Q: The target is a DUF302 domain-containing protein from Bacillales.

Target sequence: MFDYTKETVKSREEAIHSLKDELAGVKFGVLWELDMTDTLQQKGQDFDKPITILEVCNPAAAAEVLKQNMRIGYLLPCKVAVYEEDGTTRIGMPRPTDLLGLTGKEEILPFAGEIEETLKGVIDRAAK

Starting minibinder sequence: SVFDKDGEFSEAFLKEFNPLQEEAIDIVAKAVGEGFSPEEAIQLYMDLGSLAFMMAAEEEAKNN

Backbone model:
Amino acid sequence: MFDYTKETVKSREEAIHSLKDELAGVKFGVLWELDMTDTLQQKGQDFDKPITILEVCNPAAAAEVLKQNMRIGYLLPCKVAVYEEDGTTRIGMPRPTDLLGLTGKEEILPFAGEIEETLKGVIDRAAK
Amino acid sequence: SVFDKDGEFSEAFLKEFNPLQEEAIDIVAKAVGEGFSPEEAIQLYMDLGSLAFMMAAEEEAKNN
């Protein structure tokens, strides 16, 4: 398992709100929000677990790194899931440093590490 | 470029990205119908979304 996940006593809606506030505090925006549950139900699936996925990005940092290496697309935008399971809200993401292994590019490892530590902090604070 | 001057996804990028993202969602929906757990569905979508992003960025770069 190569994800970073925290549980919270907040509702899914409260956790998403807190997550957006914390992301803004570190200059990350939410570029895309997917209500996965609603979308899968619209496509005819009997899927009732509440799941929202946020695609988040610091655009200035991302634009600079993309000038240097287009293959960092696996890291961009970063993806954070907020979901409910067994009555518990969880906030999780795939770790950017694990995703870097898929690209084979060591030169962007410090960038991936910085993003990962920033987003771990965001998730920790949003989950409190 | 993937981003426009305001830091949003550019129109050229979205033209490549949106269809791939819809295909990714369709694949995830089929996998759920075949018994994927919620965690497996999340992981599959994230993997397919990352691939879609890279493919769209590469295609946009080829056209500019």

A: Every structure and binding outcome here is computed, not measured.

Q: What does I25V do in the binder's first helix?

A: It is predicted to weaken binding. Binder I25 rests against target T39 and K43, and with valine the binder has no reliable placement. Valine is a carbon shorter, so it probably fills this spot less well. The starting design remains the running best.

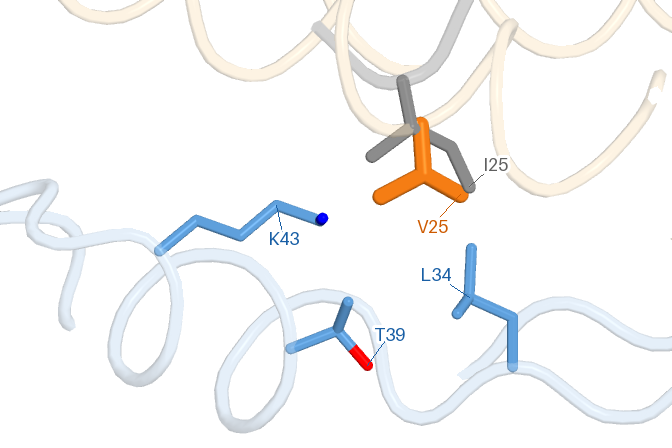
I25V beside target L34, T39 and K43, with the old side chain gray, the new one orange and target residues blue. The close-ups each come from a single predicted structure, whose polar contacts are dashed; the text goes by what most predictions agree on, which may be fewer bonds.

Q: How about V28A, one turn along that helix?

A: This variant is a poorer predicted binder. Binder V28 only grazes target L40, yet alanine leaves the binding arrangement uncertain. Valine may support the local hydrophobic packing more than that light contact suggests.

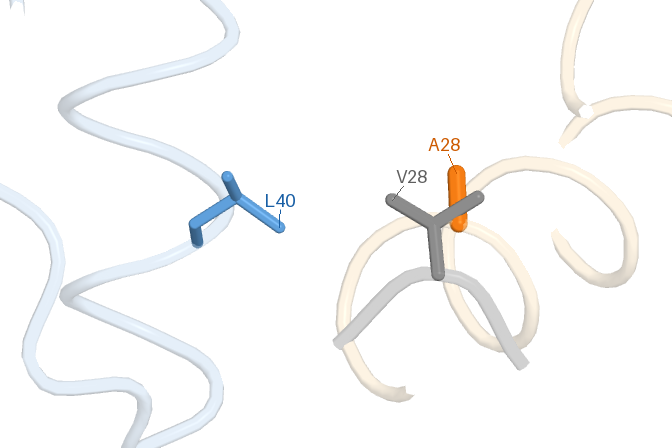
V28A beside target L40.

Q: What happens with Y45F, in the second helix?

A: It is predicted to strengthen binding greatly, and it enters the running best. Binder Y45 lies against target L34, M36 and I53 and hydrogen-bonds to E55. Phenylalanine gives up that bond and the M36 contact, settling against L34, I53 and E55. This largely hydrophobic patch may suit a ring that has no hydroxyl to bury. Changes elsewhere could also contribute: binder F9 gains target C57 and P59, binder N18 meets target W32, and binder E39 no longer sits near the like charge of target E85.

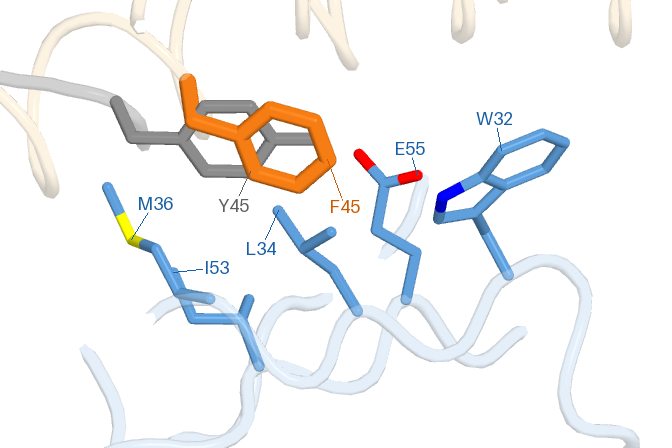
Y45F among target W32, L34, M36, I53 and E55.

Q: And S50N, farther along the same helix?

A: It is computed to be strongly unfavorable. Binder S50 hydrogen-bonds to target K79 and to the backbone of target Y74 and L76. Asparagine keeps only the K79 bond, suggesting that its longer amide fits poorly against this loop. Some packing appears elsewhere, but the contacts just gained by binder F9 and N18 disappear.

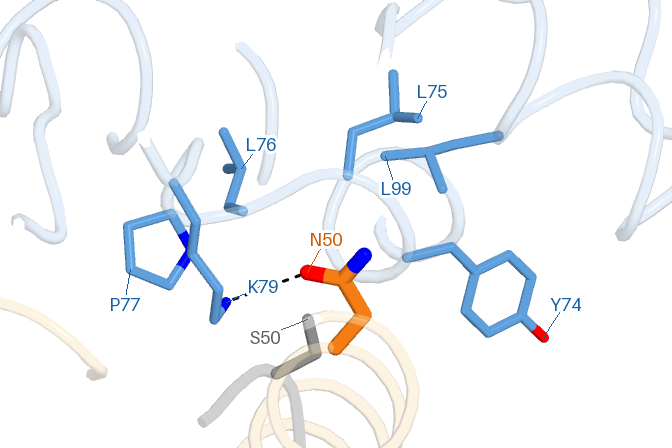
S50N near target Y74, L76, P77 and K79.

Q: How does Q21N fare in the first helix?

A: Predicted binding is much weaker. Binder Q21 leans on target W32 and hydrogen-bonds to target E55, both in strands. The variant gives no dependable complex. Asparagine offers the same amide on a shorter arm, so reach probably matters.

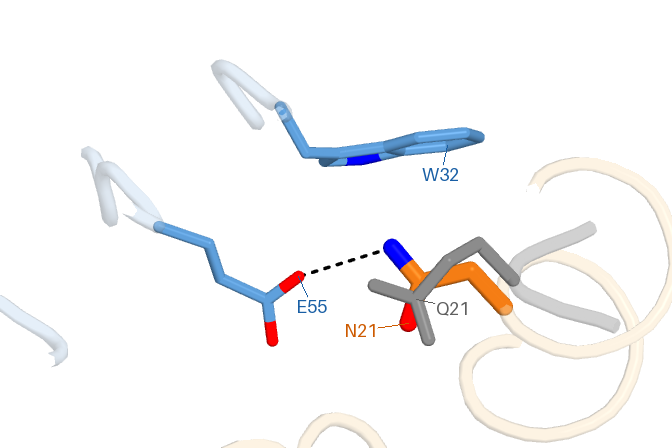
Q21N beside target W32 and E55.

Q: What about A41F, in the second helix?

A: That makes a far poorer predicted binder. Binder A41 just brushes target M36 and F47, and with phenylalanine no clear binding mode emerges. There is likely too little room for an aromatic ring.

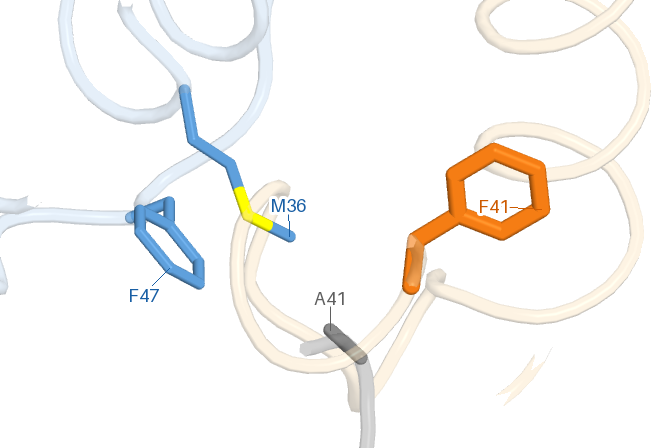
A41F laid onto the earlier design's pose, near target M36 and F47.

Q: What does F3Y do in the binder's N-terminal loop?

A: It is predicted to weaken binding sharply. Binder F3 nestles against target P59, A62, A63 and L66, a nonpolar helical surface. The variant cannot be placed reliably, perhaps because the added hydroxyl finds no space or polar partner there.

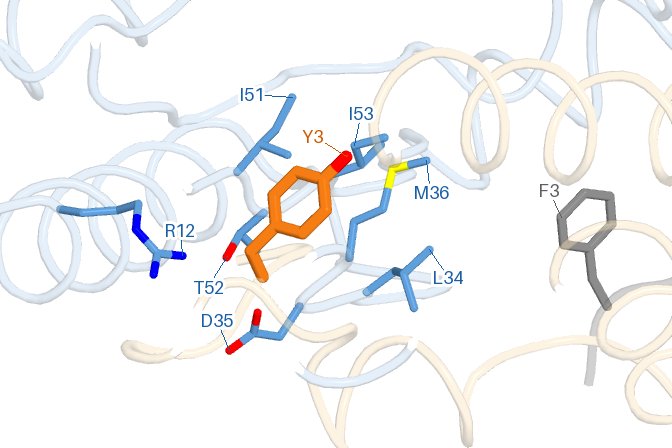
F3Y laid onto the earlier design's pose, with target L34, M36, I51 and I53 among the residues drawn.

Q: And F17L, in the first helix?

A: The substitution is computed to be highly unfavorable. Binder F17 covers target L31 and W32, whereas leucine leaves the complex ill-defined. Although still hydrophobic, leucine lacks the broad, flat face that these strand residues seem to need.

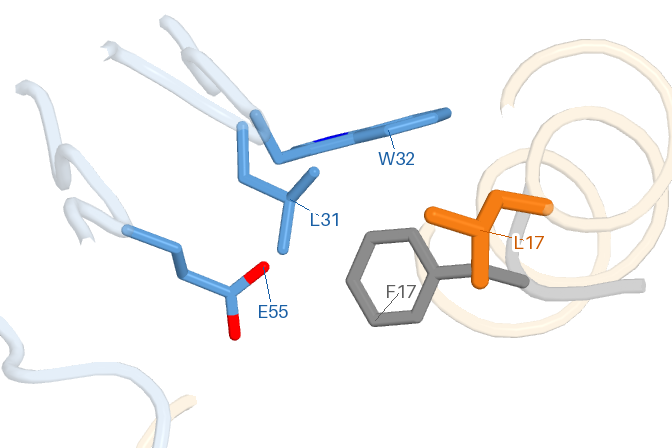
F17L overlaid on the earlier design's pose, near target L31, W32 and E55.

Q: Back in the loop, how does F3H compare?

A: It is a much poorer predicted binder than the running best, with no trustworthy placement. Histidine is smaller and more polar than the phenylalanine that contacts target P59, A62, A63 and L66. Together with F3Y, this suggests that the patch prefers a wholly nonpolar ring.

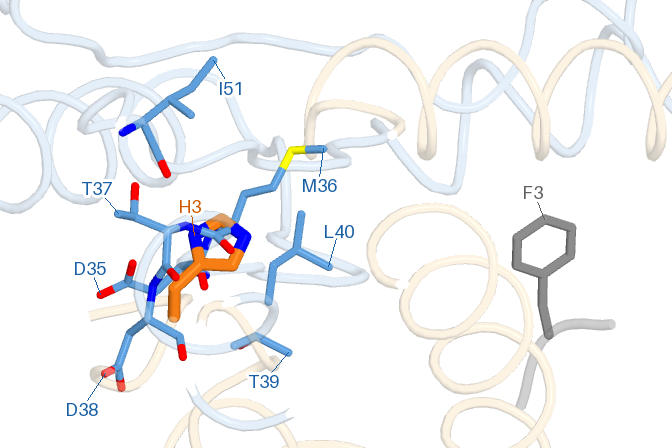
F3H overlaid on the earlier design's pose, with target M36, T39, L40 and I51 among the residues drawn.

Q: What comes of A29G, in the first helix?

A: Predicted binding weakens considerably. Binder A29 sits against target K43, and the glycine variant has no convincing bound position. Glycine removes the methyl group and tends to loosen helices, and either effect could be responsible.

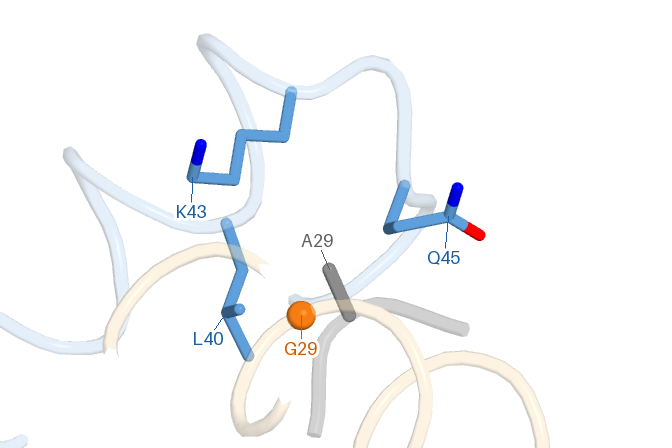
A29G laid onto the earlier design's pose, near target L40, K43 and Q45.

Q: What about F53S, in the second helix?

A: It is computed to be very unfavorable. Binder F53 fits against target L31, L76 and P77, while serine makes no lasting contact. The binder shifts, and despite some new contacts, its N18 and E22 leave target W32 and its E39 again approaches target E85. The ring appears to be a hydrophobic anchor.

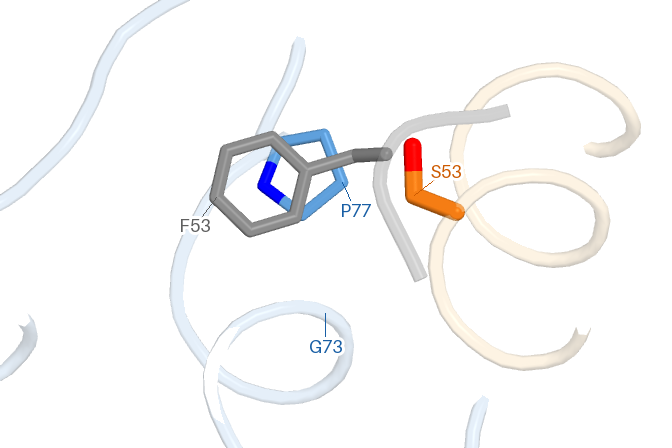
F53S with the old binder laid onto the new pose, near target G73 and P77.

Q: How does V28I turn out?

A: It is predicted to weaken binding greatly. In the running best, binder V28 contacts target L40 from the first helix, but with isoleucine the docking becomes uncertain. Since alanine also fared worse earlier, the space may be suited to something of valine's size.

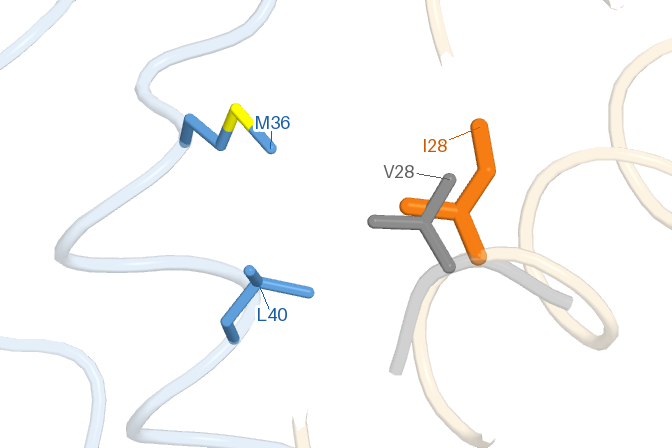
V28I overlaid on the earlier design's pose, beside target M36 and L40.

Q: And L14K, earlier in that helix?

A: This variant is a better predicted binder, so the running best now carries Y45F+L14K. Binder L14 only skims target L31, and lysine has no persistent target contact, so the contacts do not explain the gain. A charged side chain may simply suit a position at the interface's edge.

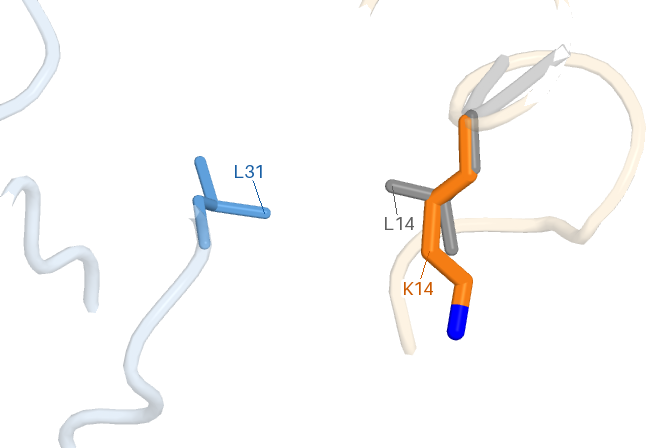
L14K near target L31.

Q: What does I42L do in the second helix?

A: It makes a far poorer predicted binder. Binder I42 is lodged among target M1, M36, K49 and I51, and leucine yields no reliable complex. The two side chains are equal in size but branch differently, so shape probably matters here.

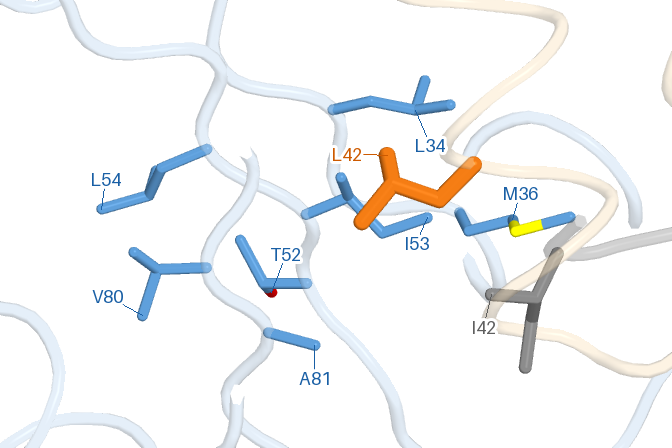
I42L laid onto the earlier design's pose, with target L34, M36, T52 and I53 among the residues drawn.

Q: How about V32A, late in the first helix?

A: It is computed to be strongly unfavorable. Binder V32 touches Q45 and F47 in a target loop, but alanine reaches only Q45. Binder V28 also loses target L40 and binder P38 loses target K49, though binder F45 gains target M36. Valine's bulk seems to keep this end of the interface seated.

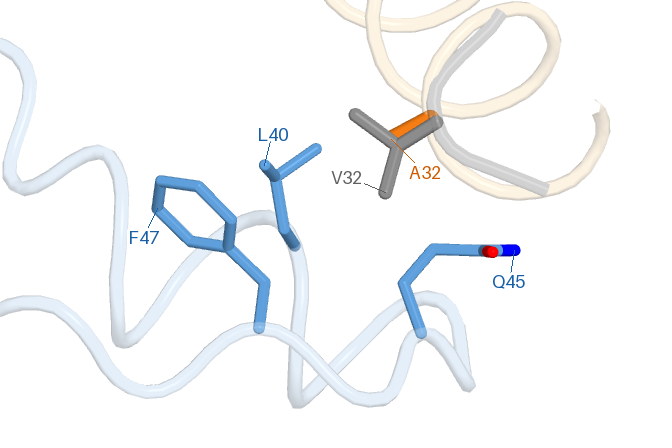
V32A near target L40, Q45 and F47.

Q: What is the effect of F53V?

A: Binding is predicted to be much weaker. Binder F53 now spans target L31, L66, G73, L76 and P77, and valine leaves the binder's position unresolved. With both serine and valine faring badly, the site probably needs a large side chain as well as a hydrophobic one.

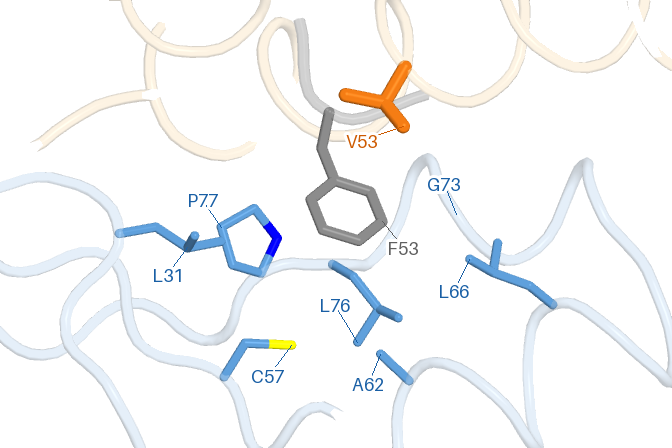
F53V overlaid on the earlier design's pose, among target L31, L66, G73, L76 and P77.

Q: And E60A, near the C-terminal end of the second helix?

A: It is computed to be favorable, and it joins the running best. Neither glutamate nor alanine holds a contact with the target here, but binder F3 gains contact with target L66, and binder M46 with target P94. The effect looks indirect, possibly through alanine's preference for helices or the removal of a negative charge.

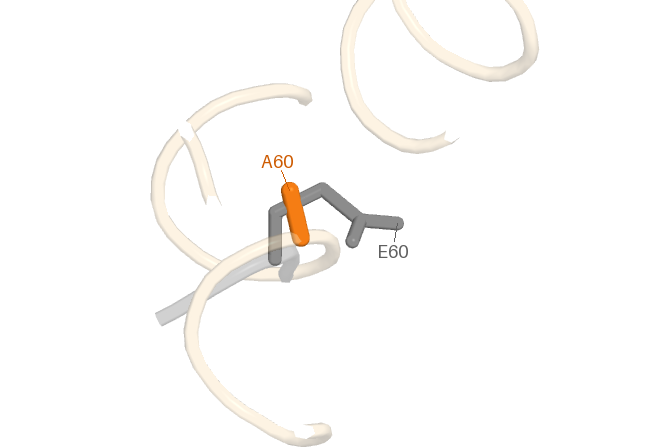
E60A, with no target residue close enough to be drawn.

Q: What happens with Q43V, in the same helix?

A: The result is a much poorer predicted binder. Binder Q43 lies along target M1, and the variant lacks a well-defined bound arrangement. Valine may be too short to reach M1, and its branching near the backbone suits helices less well.

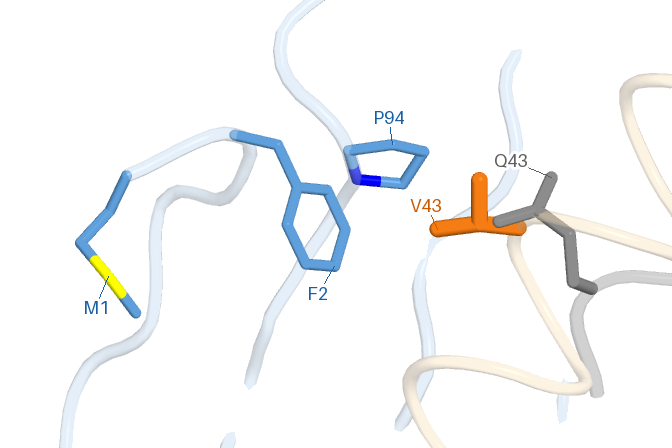
Q43V near target M1, F2 and P94.

Q: How does S50K fare?

A: It is predicted to weaken binding severely. Binder S50 tucks against target Y74, hydrogen-bonding to the Y74 and L76 backbone and to target K79. Lysine gives no credible placement and might repel K79. As with asparagine, a longer side chain probably cannot reproduce serine's close fit to the loop.

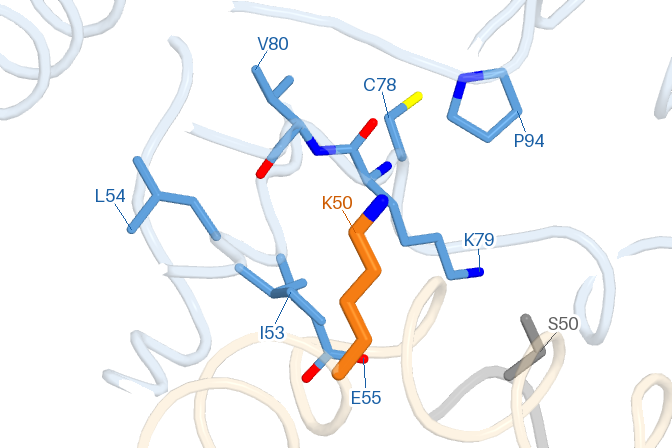
S50K laid onto the earlier design's pose, with target I53, E55, K79 and P94 among the residues drawn.

Q: Which design is best overall?

A: The one carrying L14K+Y45F+E60A, a far better predicted binder than the start, with a confidently modelled interface.

Its sequence is: SVFDKDGEFSEAFKKEFNPLQEEAIDIVAKAVGEGFSPEEAIQLFMDLGSLAFMMAAEEAAKNN

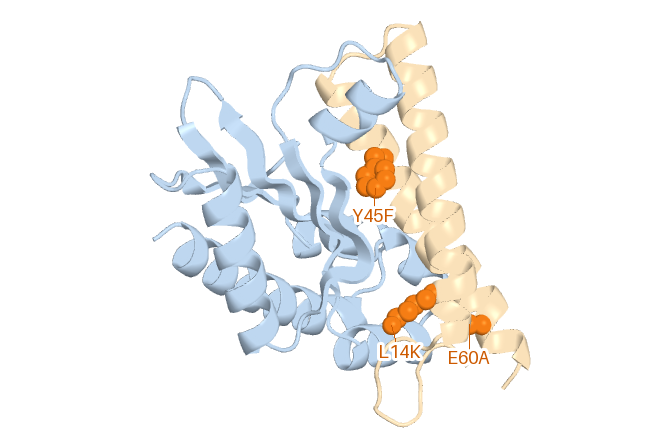
The final complex, with the target pale blue, the binder pale orange and the side chains from L14K, Y45F and E60A as orange spheres.

Q: What does this target want from a binder?

A: The predictions favor a closely fitted hydrophobic face built around phenylalanines. Binder F17 and F45 cover the target's strands, around L31, W32, L34 and I53. Binder F3 meets the target helix from P59 to L66, and binder F53 bridges target L31, L66, L76 and P77. Aliphatic residues of particular size and shape complete that face: isoleucine at binder positions 25 and 42, valine at 28 and 32, and alanine at 29 and 41.

They also favor polar side chains of matching length: binder Q21 for target E55, binder Q43 along target M1, and the small binder S50 for the target's loop backbone and K79. Away from the main contacts, lysine is preferred at binder position 14 and alanine at 60.

The changes to avoid in the binder, by these predictions, are a ring hydroxyl at 3 or 45, histidine at 3, loss of the ring at 17 or 53, added bulk at 28, 41 or 50, altered branching at 42, and shorter side chains at 21, 25, 28, 29, 32 or 43.